# Fitting a nanobody to the strands and helix of UreE

The surface this nanobody covers combines beta strands bearing hydrophobic side chains, their adjoining loops and an acidic helix. It belongs to the urease accessory protein UreE from Alteromonas mediterranea.

Target sequence: MLLAYTRLSHIHGNIDDSITLDHDTRKKARIKSTTDTGIDIGVFLERGHPLLVGEILKTECGKFIVVKGKAEDVATAIADDWLSFSKICYHLGNRHTSLQIGERWVRFKPDHVLEELAENYGLSINKTPAVFEPESGAYGKSGHNHGHSHSHED

Starting nanobody: QLQLVESGGGLVQAGGSMRLSCAASGFDIKYSVGWHRQAPGKQRELVAKIPSRGTIYDDSVKGRFTISRDNTKNTVYLQMNSLKVEDTAVYYCAALVLVDDKAHRYWGQGTQVTVSS

A model of the two together, with the target as the first chain:
């Protein structure tokens, strides 16, 4: 069983394996799973720091495991124009919705009310499974402290 | 390859009916699919759109045109009734698709609809 207590944003070496995780699992401080090559792994991280797709786990035995997103049930709302897109981002944000935001599209966990809201603004809903990577909070830092790094941002 | 092919256009007398078809290949028509039209010297305008639920129509065609889809044939239809001379235009099928996490609008070649008085 591999054990990982460390995450890195990048490395200057080879990736030994990968792990494919959905968004809810990537949010956990403790993860028990299997690598994509079939090796059992335990991941132990600080609370409040979700794993991001593309981050790298370093195991105690020195292996590097890249985090991949698992396609999962999502609703993707696609806009015909930037104004409609902007309006739906505002209204979904007002509902504290976890959103992934792209170029004239938004993605969220399936919800009939939110889907109808998007369609009322003229967006089209696509239910094809996809990797879900919602926007982080306004200050986007690792975790949240009610202040900090900055900073920016944001 | 993503492709949209319109058919069913032609000449019709005012008050008549016509059905347009849009066959899609290379993607699923469950996305945003609709009909636009362009009269000579005018900008292309939305006629009807069929999102995942319900339908959306331009006010000028409400009650006269009906958009529908057949997912088993990957085809969208526009039934046009009570046609008027001002409905004369090239009708384009359009789809809004995600490719590489970007929204792209694809157009067919268009089919001419001519309504004579």
């Amino acid at each position: 069983m591999l054990l990982a207590y460390t995450r890195l944003s990048h490395i200057h070496g080879n990736i030994d394996d990968s792990i494919t995780l959905d968004h809810d699992t990537r949010k956990k401080a403790r993860i028990k799973s299997t690598t994509d090559t079939g090796i059992d792994i335990g991941v132990f991280l600080e609370r409040g720091h979700p794993l991001l797709v593309g981050e790298i786990l370093k195991t105690e035995c020195g292996k590097f495991i890249v985090v991949k997103g698992k396609a999962e049930d999502v609703a993707t709302a696609i806009a015909d124009d930037w104004l409609s897109f902007s309006k739906i981002c505002y209204h979904l944000g007002n509902r504290h919705t976890s959103l992934q935001i792209g170029e004239r599209w938004v993605r969220f966990k399936p919800d009939h009310v939110l889907e109808e809201l998007a369609e009322n603004y003229g967006l089209s809903i696509n239910k094809t499974p996809a990797v879900f990577e919602p926007e982080s909070g306004a200050y986007g830092k690792s975790g949240h402290n009610h202040g900090h790094s900055h900073s920016h941002e944001d | 390859q993503l492709q949209l092919v319109e058919s069913g256009g032609g000449l019709v007398q005012a008050g008549g009916s016509m059905r347009l078809s849009c066959a899609a290949s290379g993607f699923d028509i469950k996305y945003s699919v609709g009909w636009h039209r362009q009269a000579p010297g005018k900008q292309r305008e939305l006629v009807a759109k069929i999102p995942s639920r319900g339908t959306i129509y331009d006010d000028s065609v409400k009650g006269r045109f009906t958009i529908s889809r057949d997912n088993t044939k990957n085809t969208v239809y526009l039934q046009m009734n009570s046609l008027k001379v001002e409905d004369t235009a090239v009708y384009y099928c359009a789809a809004l698709v995600l490719v590489d996490d970007k929204a792209h609008r694809y157009w067919g070649q268009g089919t001419q609809v001519t309504v004579s008085s």

Every structure and outcome here is computed, with no binding measurements behind it. Numbering runs sequentially along each chain rather than following an antibody scheme, and residues are the binder's unless marked as the target's.

## CDR2 and CDR3 across the site

Problem: R53 forms a salt bridge with target E116, V99 has no steady partner, and D101 lies against target W105. Would I regret ordering R53S, V99R and D101G?

Solution: Probably; predicted binding gets worse. The design has no reliable pose, so lost contacts at 53 and 101 are only a plausible cause.

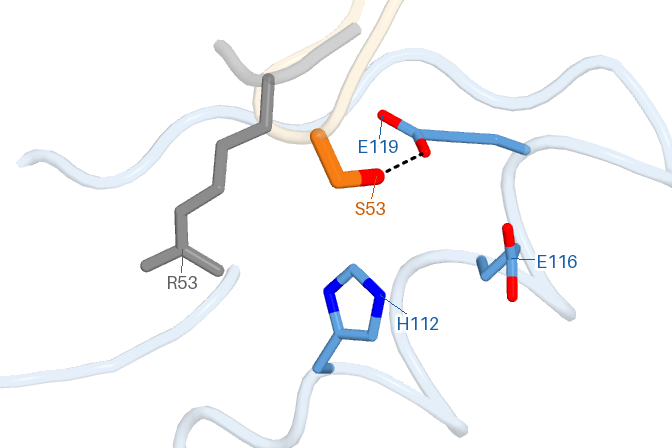
R53S near target H112, E116 and E119, with the old binder overlaid on the new pose, the old side chain gray, the new orange and target residues blue. These views use one predicted model apiece and draw its polar contacts as dashes; only those that persist from model to model count as bonds in the text.

Problem: R53 pairs with target E116, L96 covers target I78, A79 and D80, and R105 pairs with that same aspartate. Should R53H, L96W and R105N enhance or reduce affinity?

Solution: A large reduction is expected. The complex is too uncertain to interpret, though tryptophan may be too bulky here.

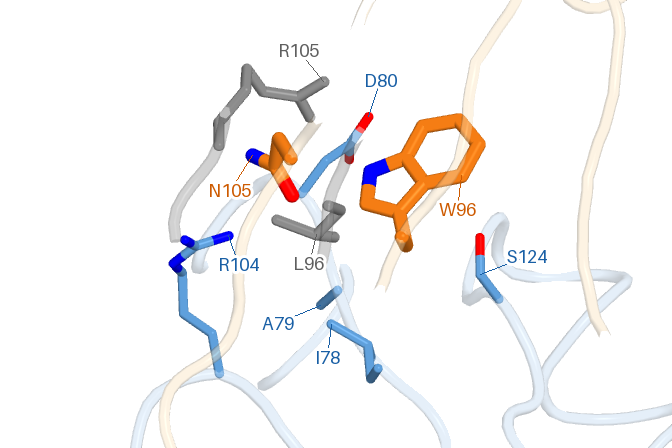
L96W and R105N near target I78, A79 and D80.

Problem: K49 pairs with target D80, L98 touches target I78 and W105, and D101 shares that tryptophan. Do K49Q, L98D and D101W tighten or loosen binding?

Solution: Greatly loosened, by the look of the prediction. No convincing pose emerges; placing a charge against hydrophobic side chains could contribute.

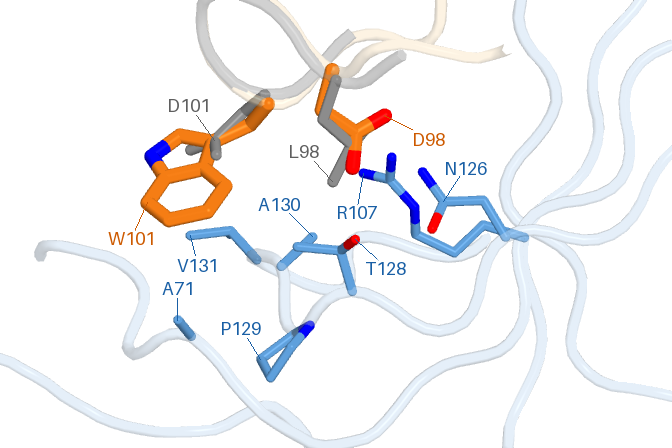
D101W and L98D with target R107, N126 and T128, the old binder overlaid on the new pose.

Problem: K49 pairs with target D80, P51 grazes target E119, L123 and S124, and A103 bonds through its backbone to target R104. Would I regret K49H, P51I and A103K?

Solution: Probably; computed binding is far worse. Without a dependable pose, contacts cannot say why.

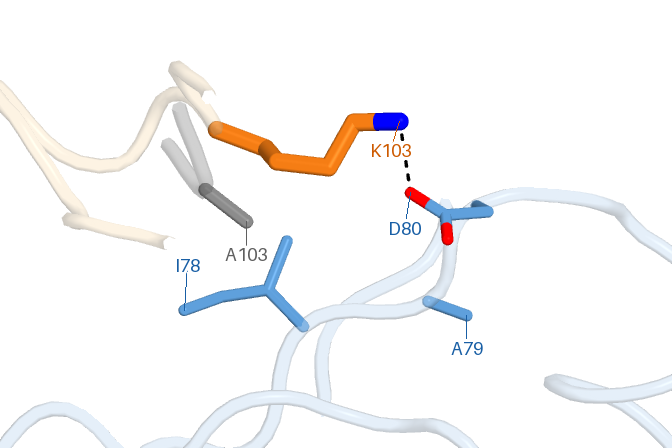
A103K with target I78, A79 and D80, the old binder overlaid on the new pose.

## Around target I78 and D80

Problem: S32 brushes target D80 and S124, while K49 and L96 both engage target D80. Are S32H, K49N and L96D affinity-enhancing or affinity-reducing?

Solution: Expected to be neither. N49 loses the salt bridge, but H32 and D96 both hydrogen-bond to target S124, which may compensate.

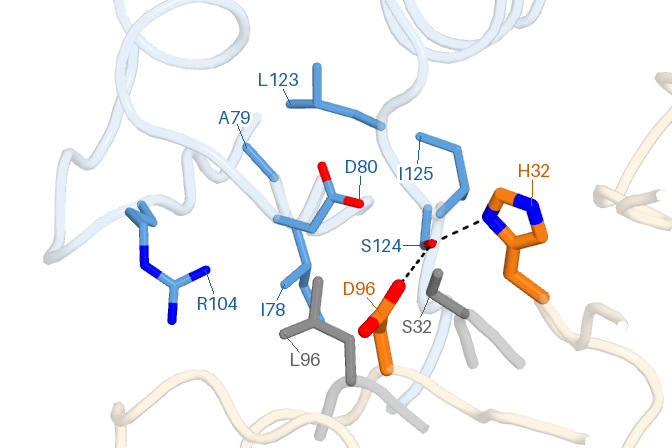
L96D and S32H near target I78, D80 and S124.

Problem: S52 hydrogen-bonds to target E119, and A103 rests on target R104. With S52A and A103Q, is binding tighter or looser?

Solution: Seemingly neither, as modelled. Q103 hydrogen-bonds to target A79 and R104, while A52 gives up the bonds to target E119 and R105 loses its salt bridge. Gains and losses may cancel.

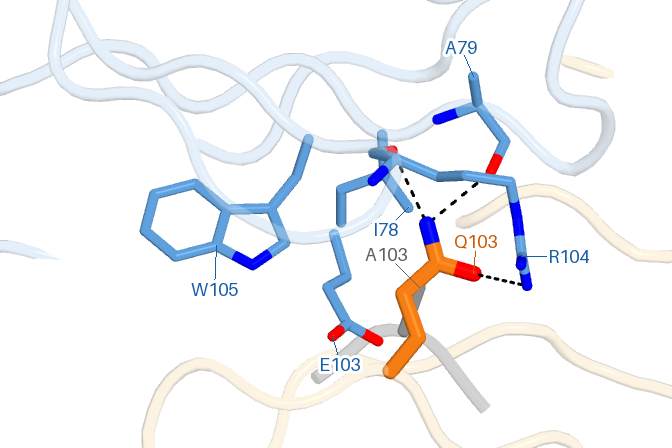
A103Q beside target I78, A79 and R104.

Problem: P51 skims target E119, and L96 sits over target I78, A79 and D80. Are P51N and L96I an order I'd regret?

Solution: Probably; predicted binding weakens, and the uncertain pose offers no explanation. The starting nanobody remains the running best.

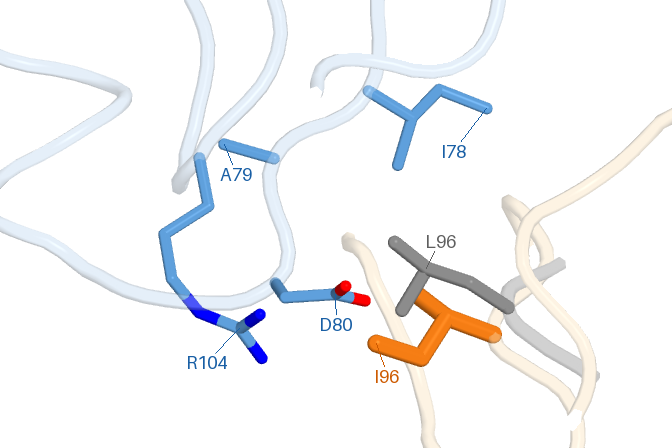
L96I beside target I78, A79 and D80.

## The acidic helix

Problem: K30 only brushes target I125, P51 skims target E119, and R53 pairs with target E116. Should K30F, P51Y and R53Y raise or lower affinity?

Solution: A slight rise is expected, making this the running best. F30 finds no steady partner, Y51 leans on target E119, and Y53 lies along target H112, E115 and E116, hydrogen-bonding to target E115. Broader coverage may outweigh the lost salt bridge.

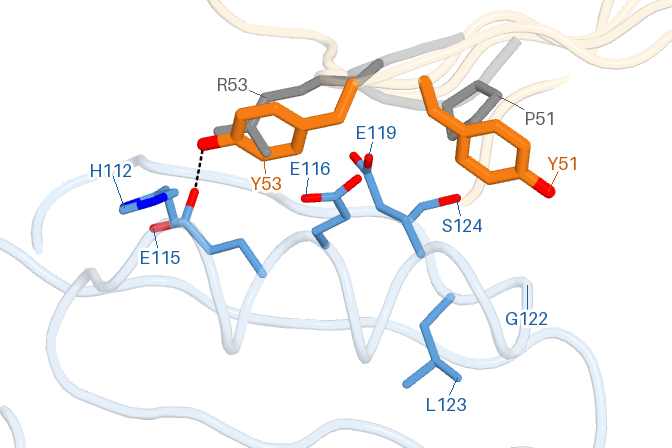
R53Y and P51Y with target H112, E115, E116 and E119.

Problem: Y51 touches target E119, Y53 bonds to target E115, and A103 bonds to target R104. Do Y51L, Y53R and A103P tighten or loosen binding?

Solution: Loosened, the prediction suggests. L51 still touches target E119 and R53 reaches target H112, but the pose shifts and L98 leaves target I78 and W105, which P103 now contacts. The backbone bond to target R104 also disappears, so rigid proline may be distorting CDR3.

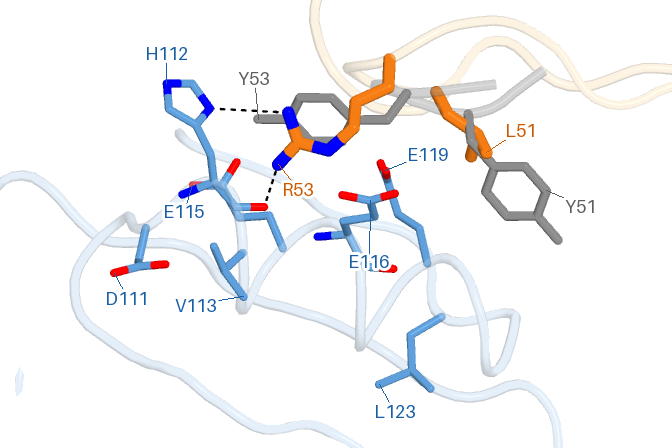
Y53R and Y51L with target H112, E116 and E119.

## The strands around target W105 and I125

Problem: Y31 lies against target I125, N126 and K127, Y51 against target E119, and L98 against target I78 and W105. Would I regret Y31N, Y51L and L98F?

Solution: No, predicted binding improves, and this becomes the running best. N31 makes little contact, L51 touches target E119 and S124, and F98 spans target T76, I78, W105 and N126. The larger ring plausibly fills this patch better, though its effect is not isolated.

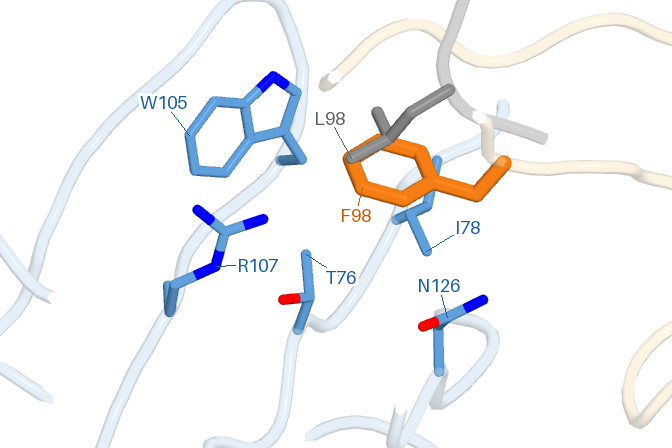
L98F among target T76, I78, W105 and N126.

Problem: S52 bonds to target E119, while A103 now merely grazes target I78. Should S52T and A103V enhance or reduce affinity?

Solution: They are expected to enhance it, and both join the running best. T52 touches target I125 and hydrogen-bonds to its backbone, while V103 nestles among target I78, R104 and W105. These small branched side chains may fill gaps while preserving backbone hydrogen bonding.

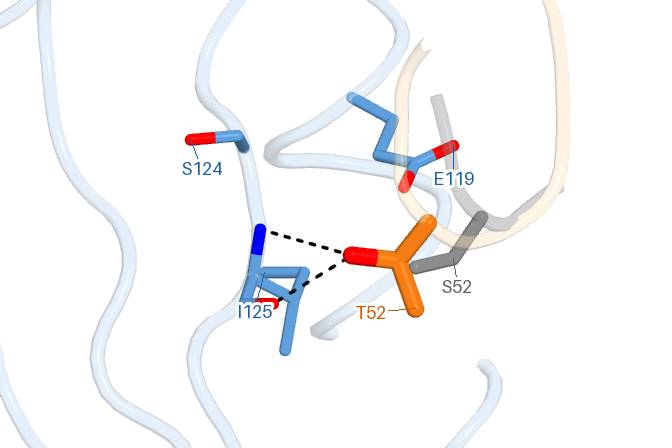
S52T beside target E119, S124 and I125.

## Where helix meets strand

Problem: D28 and H104 have no steady partners, while Y53 engages target E115 and E119. With D28T, Y53R and H104T, does binding tighten or loosen?

Solution: Neither, going by the prediction, so the running best stands. Neither threonine engages the target. R53 forms salt bridges with target E115 and E119, perhaps offsetting contacts lost by L51 and T52.

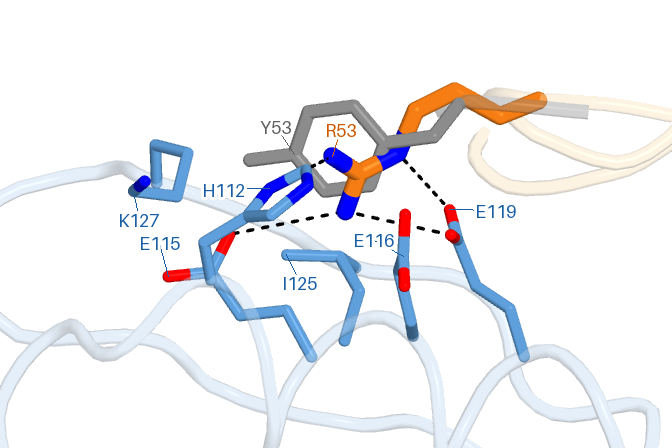
Y53R near target H112, E115 and E119.

Problem: T52 holds target I125, D101 touches target W105 and pairs with target R107, and H104 is unengaged. Would I regret T52S, D101G and H104S?

Solution: Probably; modelled binding gets worse. S52 bonds to target E119 but releases target I125, G101 keeps only its backbone bond to target W105, and S104 stays unengaged. Trimming either 52 or 101 could be responsible.

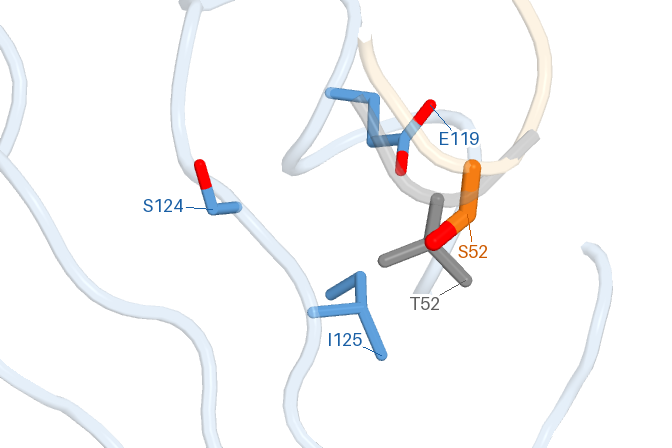
T52S beside target E119, S124 and I125.

Problem: F30 lacks a steady contact, S32 grazes target S124, and G54 bonds through its backbone to target E119. Are F30K, S32A and G54K affinity-enhancing or affinity-reducing?

Solution: Expected to be slightly enhancing, and all are kept. A32 makes a backbone hydrogen bond to target S124. K54 retains its backbone bond, lies against target E119 and hydrogen-bonds to target N120; its positive charge may also suit the acidic helix.

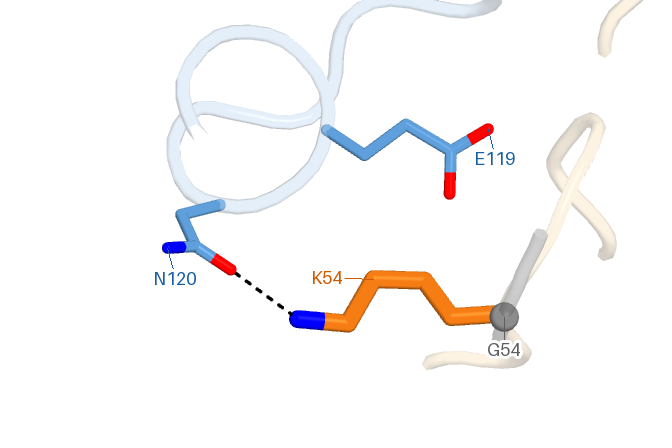
G54K beside target E119 and N120.

## The whole interface

The best design overall carries Y31N, S32A, P51L, S52T, R53Y, G54K, L98F and A103V. It is predicted to bind far better than the start, with a confidently modelled interface.

Final sequence: QLQLVESGGGLVQAGGSMRLSCAASGFDIKNAVGWHRQAPGKQRELVAKILTYKTIYDDSVKGRFTISRDNTKNTVYLQMNSLKVEDTAVYYCAALVFVDDKVHRYWGQGTQVTVSS

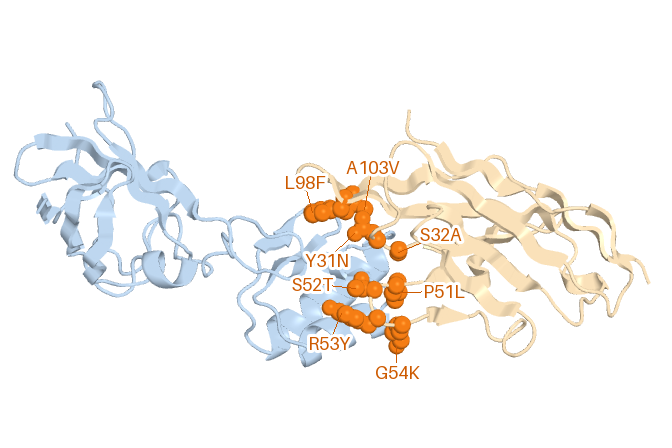
The final complex, with the target pale blue, the binder pale orange and side chains that differ from the start as orange spheres.

In CDR2, the predictions favor backbone hydrogen bonds from positions 52 to 54 converging on target E119. Around these they favor leucine at 51 for packing, threonine at 52 to reach target I125, tyrosine at 53 against target E115 and lysine at 54 beside target N120. Arginine at 53 does about as well in one setting.

In CDR3, they favor an aromatic ring at 98 and a compact hydrophobic side chain at 103 over target I78 and W105, with aspartate at 101 facing target R107. K49 and R105 pair with target D80, although each salt bridge is lost in a design with no net predicted cost.

Designs with glycine or tryptophan at 101, aspartate at 98, tryptophan or isoleucine at 96, or proline or lysine at 103 are all predicted to bind worse. Those choices are worth avoiding provisionally, since each comes bundled with other substitutions.